Fitting a minibinder to a fungal lipid transfer protein

How can a small helical protein hold on to a surface made largely of beta strands? This site, on a phosphatidylglycerol/phosphatidylinositol transfer protein from Agaricales, mixes valine, leucine and alanine with polar side chains and backbone groups. A binder must cover the nonpolar patches without leaving polar atoms buried and unpaired.

Target sequence: MQLKTFISLAAVFTSLVGGAAAQASFVRLPTANSTLTQGHHFVVQLVRPNSIQGSIEVGLAIGVLTCTPGFPCPDPTSQMGTVLYNGQYNPKLHELPGEPYENFTLTIPTGLPTGQSQIGVVRLHLIGAGPSAVLEQHAVPVTVV

Starting binder: DKERSSIYEVAINILNNYQEKHGIEAAEELVKQFEKEVKKKGGSKVEKRILKVMKKQLEKLKKKEQ

Structure prediction before any mutation:
């Protein structure tokens, strides 16, 4: 018996049995604390790991907000800031098995204030046989120059 | 609210697109399931406002189907 087999078995078991509880997507790009430039393109990569329970995508929004100095950045569902994308989320399989994703090439507005900012993602989807409607949010800290 | 046109317009657009793709019955089911989740675990103030906006938009969509 090899240690590699234990690690592989545990990962497979989690994917097969616990898929419904872990339907959260995650933002792979931009990486936290990246520097983004006004007027320039950047990529948001939203990854949806495979799930046994199935998920029906309803909609997705991506925004950018320069935060108030000295205060925590707000949740994206409270303040999206400037909405850069509002549409469908259609993750596709690429070279990594079990991790379909979609890339969104977006542009930082030229008028966006510089400073400590965040990329906010809001995702609505339906999970399971019920189905359960889940509103998901992600905030990625970035610096806008 | 300065962000009212951002998140609430997002919610309206999400519902409209979902109805266009899957029909009014699917849109009704979506709003019903979102309401159920908001009520079950005490959704945030923002989630409750999103639900209100979606319900209002759903009623507009239903009137168009008549």
């Amino acid at each position: 018996m090899q240690l590699k087999t234990f690690i592989s078995l545990a990962a497979v078991f989690t994917s097969l049995v616990g898929g419904a509880a872990a339907q959260a997507s995650f933002v792979r790009l931009p990486t936290a604390n990246s520097t983004l430039t006004q007027g320039h393109h950047f990529v948001v990569q939203l990854v949806r790991p495979n799930s046994i329970q199935g998920s029906i995508e309803v909609g997705l929004a991506i925004g950018v907000l320069t935060c108030t100095p000295g205060f925590p950045c707000p949740d994206p569902t409270s303040q999206m800031g400037t909405v850069l994308y509002n549409g469908q989320y259609n993750p596709k399989l690429h070279e990594l098995p079990g991790e379909p994703y979609e890339n969104f090439t977006l542009t930082i507005p030229t008028g966006l204030p510089t400073g400590q900012s965040q990329i906010g993602v809001v995702r609505l989807h339906l999970i399971g046989a019920g189905p359960s409607a889940v509103l998901e949010q992600h905030a990625v800290p970035v610096t806008v120059v | 609210d300065k962000e009212r046109s951002s998140i609430y317009e997002v919610a309206i657009n999400i519902l409209n697109n979902y109805q266009e793709k899957h029909g009014i019955e699917a849109a009704e089911e979506l709003v019903k399931q979102f309401e159920k989740e908001v009520k079950k675990k005490g959704g945030s103030k923002v989630e409750k406002r999103i639900l209100k906006v979606m319900k209002k938009q759903l009623e507009k969509l239903k009137k168009k189907e008549q």

All structures and binding effects here are computed from models of the complex, and none is measured. Every edit is to the binder, and each variant is compared with the parent sequence, the best design up to that point.

What does arginine in place of Lys36, in helix 2, do?

Prediction: Affinity is essentially unchanged. Lysine has no stable target contact, and arginine only grazes the target's Gly130 and Pro131, suggesting a peripheral position. Binder Phe34 also loses contact with target Leu124.

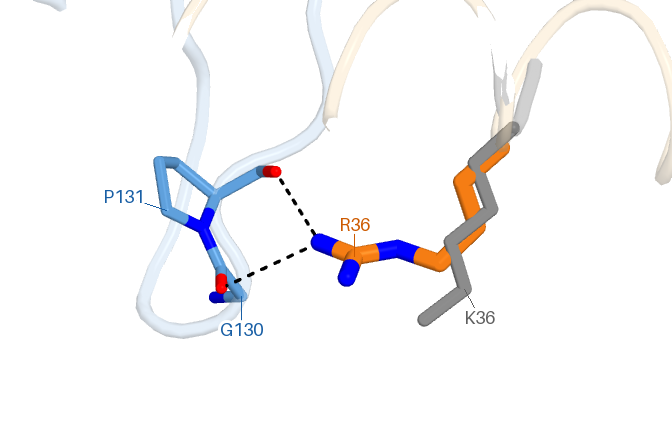
Arginine (orange) in place of Lys36 (gray), with the target's Gly130 and Pro131 (blue). These views use one predicted model apiece and draw its polar contacts as dashes; a bond that most other predictions lack is treated as absent in the text.

What happens with leucine in place of Phe34, in helix 2?

Prediction: The variant is expected to be a weaker binder. Phenylalanine rests against the target's Leu124, Ala133 and Leu135, while leucine reaches only Ala133. The broad ring probably covers this nonpolar patch more fully.

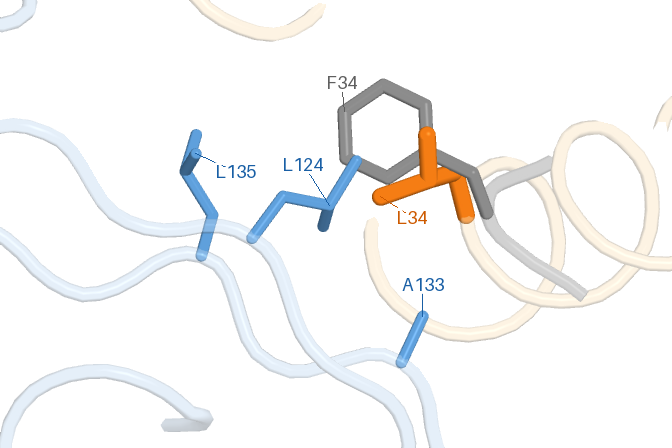
Leucine in place of Phe34, with target Leu124, Ala133 and Leu135.

How does glutamate in place of Tyr18, in helix 1, fare?

Prediction: Predicted affinity is far lower. Tyrosine lies against the target's Val58, but the variant has no reliable modelled placement. A carboxylate plausibly suits that nonpolar neighbor poorly.

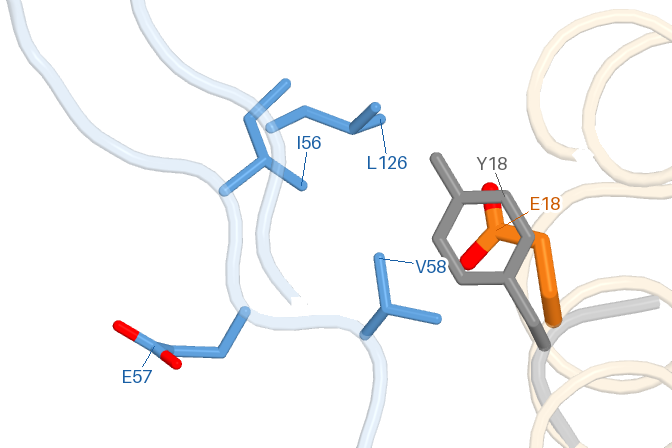
Glutamate in place of Tyr18, overlaid on the parent's pose, with target Glu57, Val58 and Leu126.

What follows from tyrosine in place of Ser6, in the N-terminal loop, with aspartate in place of Glu37, in helix 2?

Prediction: The pair is computed to be highly unfavorable. Ser6 only brushes the target's Val83, and Glu37 its Ser132 and Ala133. The variant's position is uncertain, and these light contacts do not reveal which edit matters.

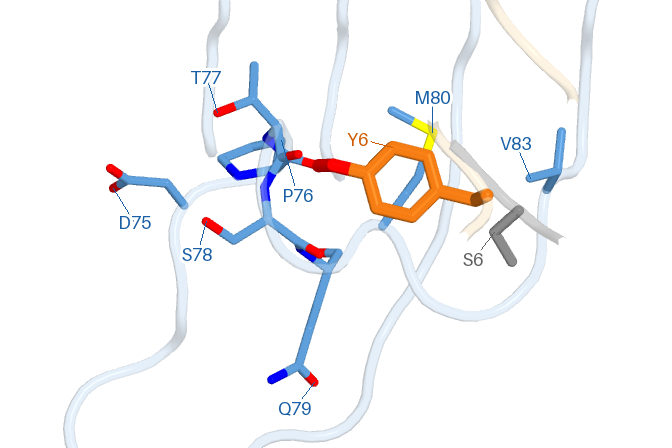
Tyrosine in place of Ser6, with target Thr77, Met80 and Val83.

What about alanine in place of Gln33, in helix 2?

Prediction: The predicted effect is positive, and this variant becomes the parent sequence. Both side chains touch the target's Pro131, where a compact methyl group may fit more easily. The contacts leave the gain unexplained, since binder Asn13 loses a hydrogen bond to target Asn86 and binder Phe34 loses contact with target Leu124.

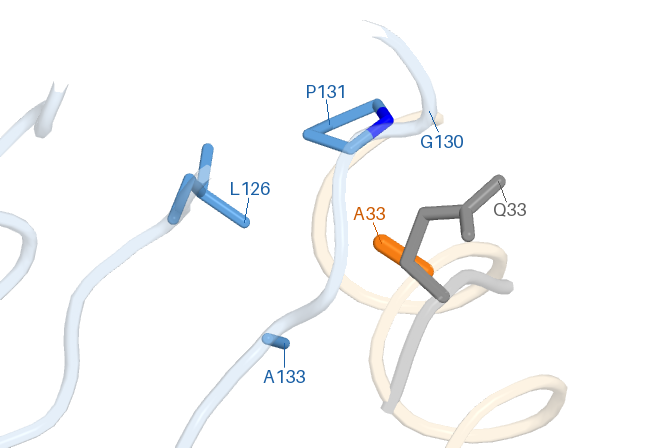
Alanine in place of Gln33, with target Leu126, Pro131 and Ala133.

How do lysine in place of Arg4, in the loop, and threonine in place of Val10, in helix 1, act together?

Prediction: The variant is expected to be a much weaker binder. Either residue at position 4 merely skims the target around Gln79. Threonine keeps valine's contact with target Ala61, and binder Phe34 gains one with target Leu135. A hydroxyl at a nonpolar contact could be costly, but the edits are not separated.

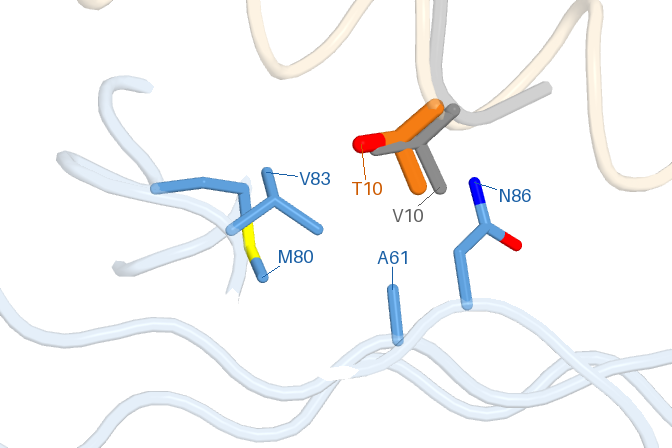
Threonine in place of Val10, with target Ala61, Met80, Val83 and Asn86.

What comes of leucine in place of both Tyr18 and Glu37?

Prediction: The pair is computed to be strongly unfavorable. The parent meets target Val58 through Tyr18 and grazes target Ser132 and Ala133 through Glu37, whereas the variant cannot be placed with confidence. Nonpolar character alone seems insufficient, though either edit could be responsible.

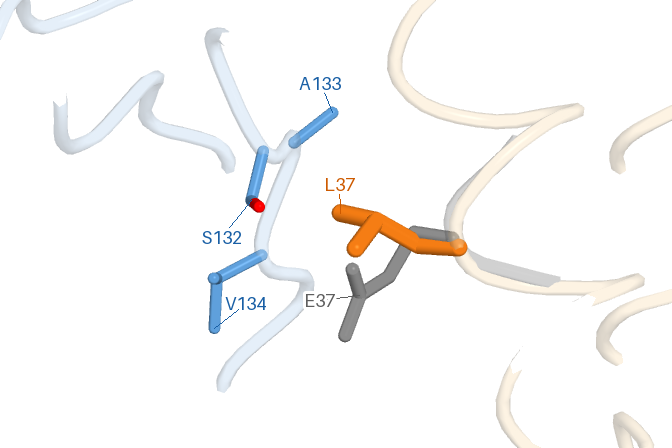
Leucine in place of Glu37, overlaid on the parent's pose, with target Ser132, Ala133 and Val134.

What does valine in place of Ser5, in the loop, do?

Prediction: Predicted affinity is lower. Valine keeps serine's contact with the target's Val83 and adds a backbone hydrogen bond to its Gly81. These contacts do not account for the decline.

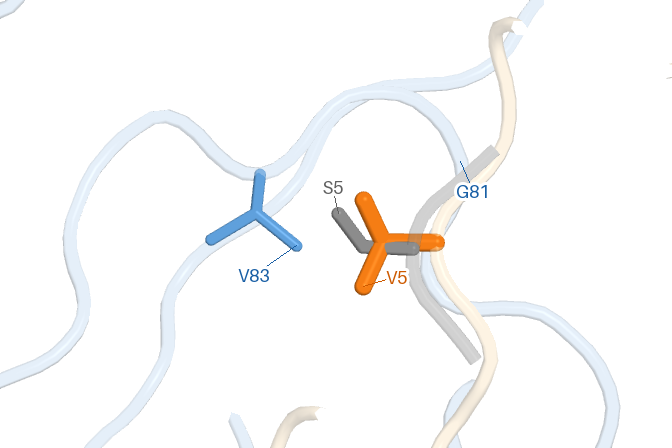
Valine in place of Ser5, with target Gly81 and Val83.

And leucine in place of Ser5?

Prediction: Predicted affinity is higher, and the edit joins the parent sequence. Leucine makes the same contacts as valine, but binder Glu3 now forms a backbone hydrogen bond with target Val83, and binder Arg4 settles against target Gly81. Leucine, which branches farther from the backbone, may let the loop lie better along the strand.

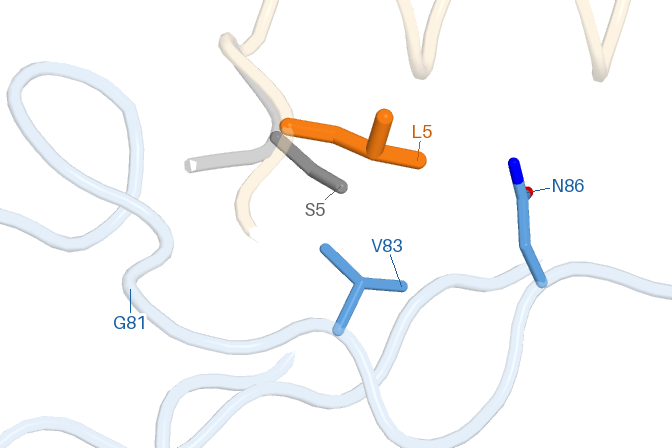
Leucine in place of Ser5, with target Gly81, Val83 and Asn86.

What results from serine in place of Ala33 with valine in place of Glu37?

Prediction: The predicted effect is negative. Position 33 trades nonpolar contact with target Pro131 for a hydrogen bond to its backbone, while position 37 trades a hydrogen bond to target Ser132 for nonpolar contact. Either exchange may be a poor one, and valine also tends to destabilize helices.

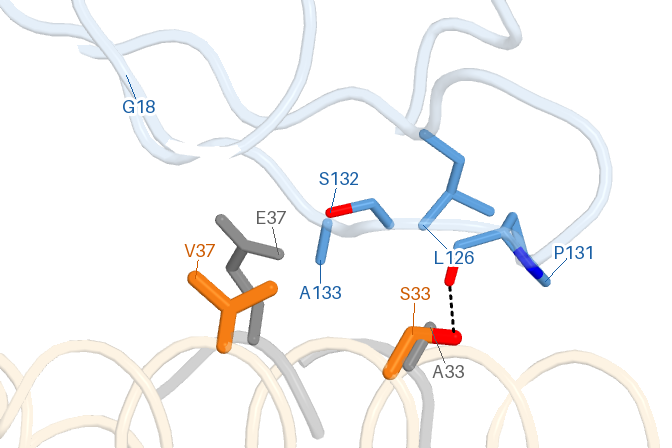
Serine in place of Ala33 and valine in place of Glu37, with target Pro131, Ser132 and Ala133.

How does the loop respond to glycine in place of Lys2 with lysine in place of Glu3?

Prediction: The variant is expected to be a stronger binder, and both edits are carried forward. Position 3 keeps its backbone hydrogen bond with target Val83, and position 2 extends its faint contact from target Thr82 and Val83 to Leu84. Glycine's flexibility or the altered charges might help, but neither edit can be credited alone.

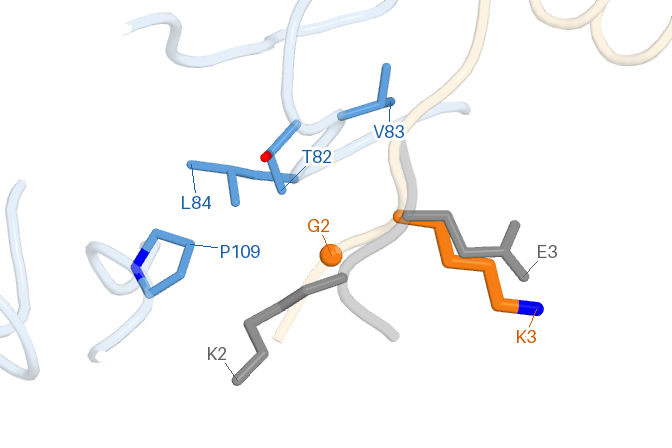
Glycine in place of Lys2 and lysine in place of Glu3, with target Thr82, Val83 and Leu84.

What about arginine in place of Lys36 with histidine in place of Lys41, both in helix 2?

Prediction: Affinity stays about level, so the parent stands. Neither lysine holds a lasting contact. Arginine hydrogen bonds to the target backbone at Gly130 and Pro131, and histidine meets the target's Gly18 and Gly19. Such peripheral contacts may barely repay the cost of displacing water.

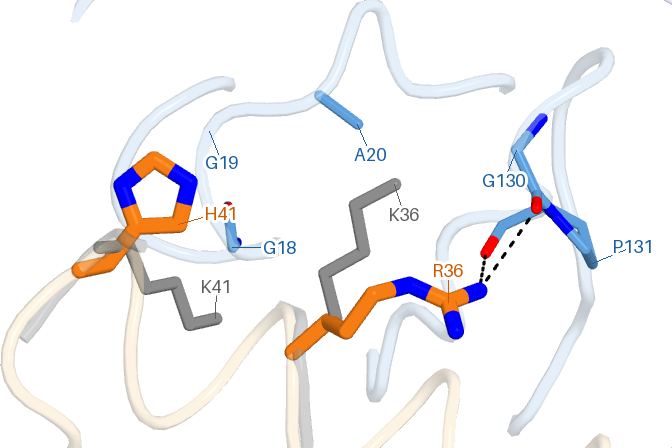
Arginine in place of Lys36 and histidine in place of Lys41, with target Gly18, Gly19, Gly130 and Pro131.

What happens in helix 1 with asparagine in place of Val10 and serine in place of Asn13?

Prediction: The pair is computed to be very unfavorable, and the binder sits differently. Position 10 leaves target Ala61, hydrogen bonds to the backbone of target Glu57 and Val58, and touches target Gln88. Position 13 loses the parent's hydrogen bond to target Asn86. Both original contacts may help locate the helix.

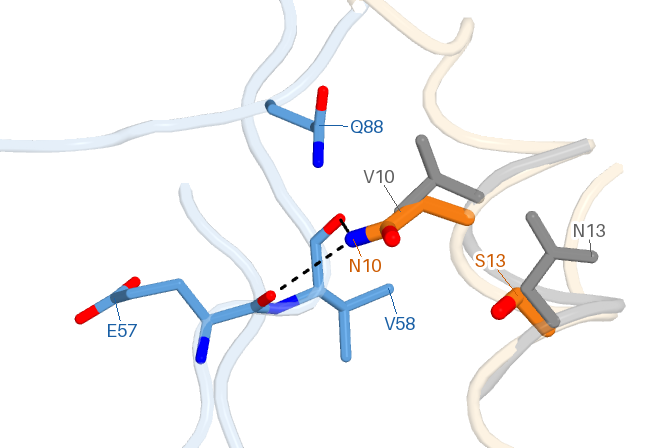
Asparagine in place of Val10 and serine in place of Asn13, with the parent overlaid on the variant's pose and target Glu57, Val58 and Gln88.

What does serine in place of Val10 do alone?

Prediction: Predicted affinity is much lower. Valine fits against the target's Ala61, while serine only grazes it, Val83 and Asn86. Binder Ile14 gains contact with target Leu60 without making up the loss. With the threonine and asparagine variants, this suggests that position 10 needs a nonpolar side chain.

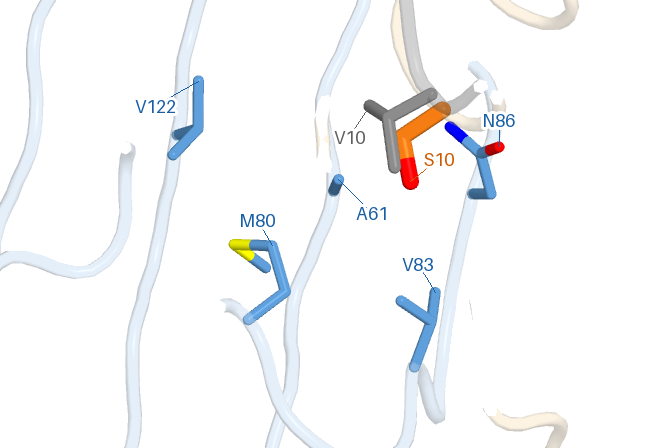
Serine in place of Val10, with target Ala61, Val83 and Asn86.

How does threonine in place of Tyr18 fare?

Prediction: The predicted effect is negative. Threonine scarcely reaches the target's Val58. Binder Ala33 gains contacts with target Ser132 and Ala133, including a backbone hydrogen bond, but binder Leu30 loses target Leu126. Every replacement at position 18 is consistent with a preference for the large ring.

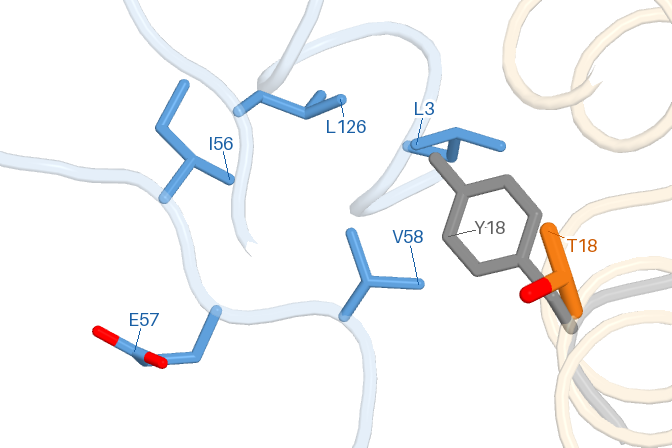
Threonine in place of Tyr18, with target Ile56, Val58 and Leu126.

What follows from alanine in place of Leu30, in helix 2?

Prediction: Computed affinity is about the same, and leucine stays. Alanine keeps the target's Val58 and Leu126 but loses Leu124. New contacts may compensate: binder Ile14 with target Leu60, binder Glu29 with target Pro131, and a hydrogen bond from binder Asn17 to the backbone of target Asn86.

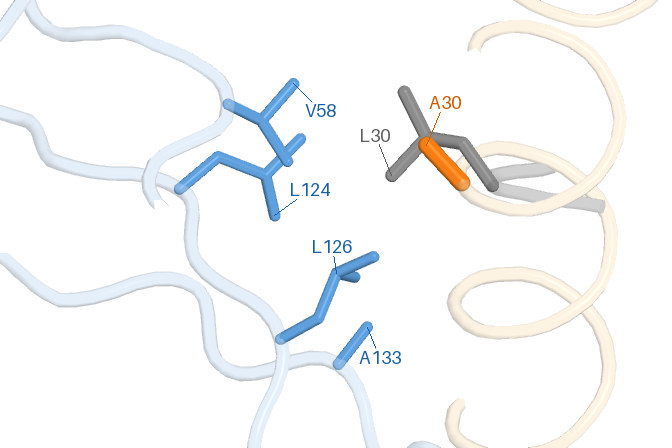
Alanine in place of Leu30, with target Val58, Leu124 and Leu126.

What does leucine in place of Ile7, in helix 1, do?

Prediction: The variant is expected to be a far weaker binder. Isoleucine touches the target's Thr77, Met80 and Val122, and leucine misses Met80. Since the two are isomers, shape is the likely cause.

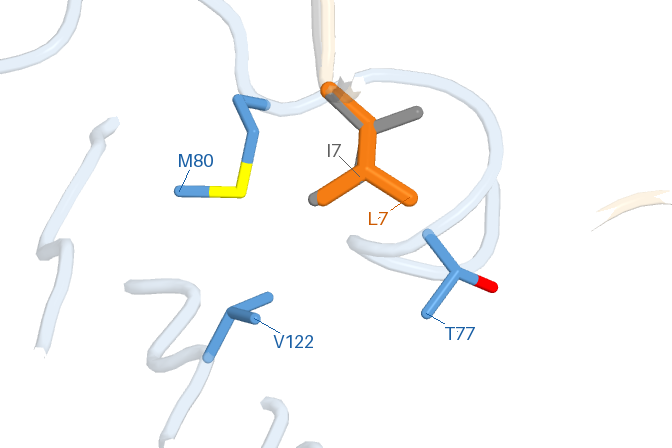
Leucine in place of Ile7, with target Thr77, Met80 and Val122.

What about histidine in place of Leu30?

Prediction: The predicted effect is strongly negative. Leucine's contacts with the target's Val58, Leu124 and Leu126 vanish, and histidine finds no consistent partner. As alanine is tolerated, the polar ring is a likelier problem than the loss of leucine's bulk.

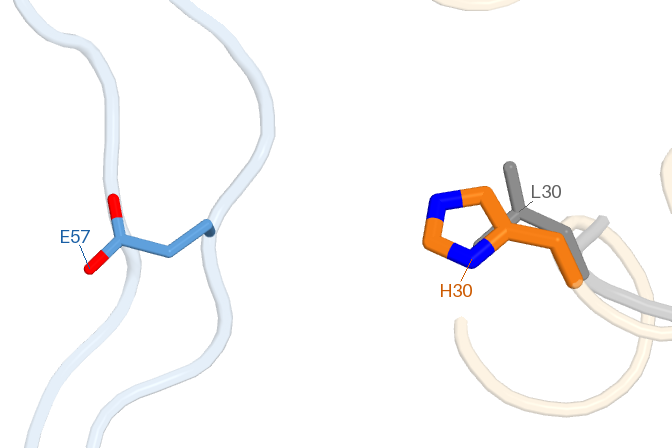
Histidine in place of Leu30, with the parent overlaid on the variant's pose and target Glu57.

The best design overall carries Gly2, Lys3, Leu5 and Ala33. Its predicted affinity is far higher than the starting binder's, and its interface is modelled with confidence.

Final binder: DGKRLSIYEVAINILNNYQEKHGIEAAEELVKAFEKEVKKKGGSKVEKRILKVMKKQLEKLKKKEQ

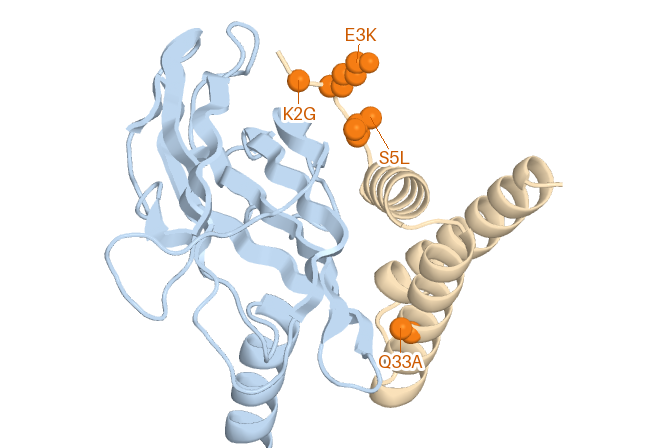
The final complex, with the target pale blue, the binder pale orange and the changed side chains as orange spheres.

For this target, the predictions favor closely fitted nonpolar side chains. In the binder's helix 1, these are isoleucine at 7 against target Met80 and Val122, valine at 10 against target Ala61, and tyrosine at 18 against target Val58, which the untested Ile14 also touches. In helix 2, they are leucine or alanine at 30 by target Leu126, alanine at 33 against target Pro131, and phenylalanine at 34 over target Leu124 and Ala133.

The favored loop places Leu5 on target Val83 and pairs with that residue's backbone through position 3. Binder Asn13 and Glu37 hydrogen bond to target Asn86 and Ser132, though neither is tested alone. The predictions argue against polar residues at 10 and 30, smaller ones at 18 and 34, valine at 5 and leucine at 7, and show no benefit from the added contacts at 36 and 41.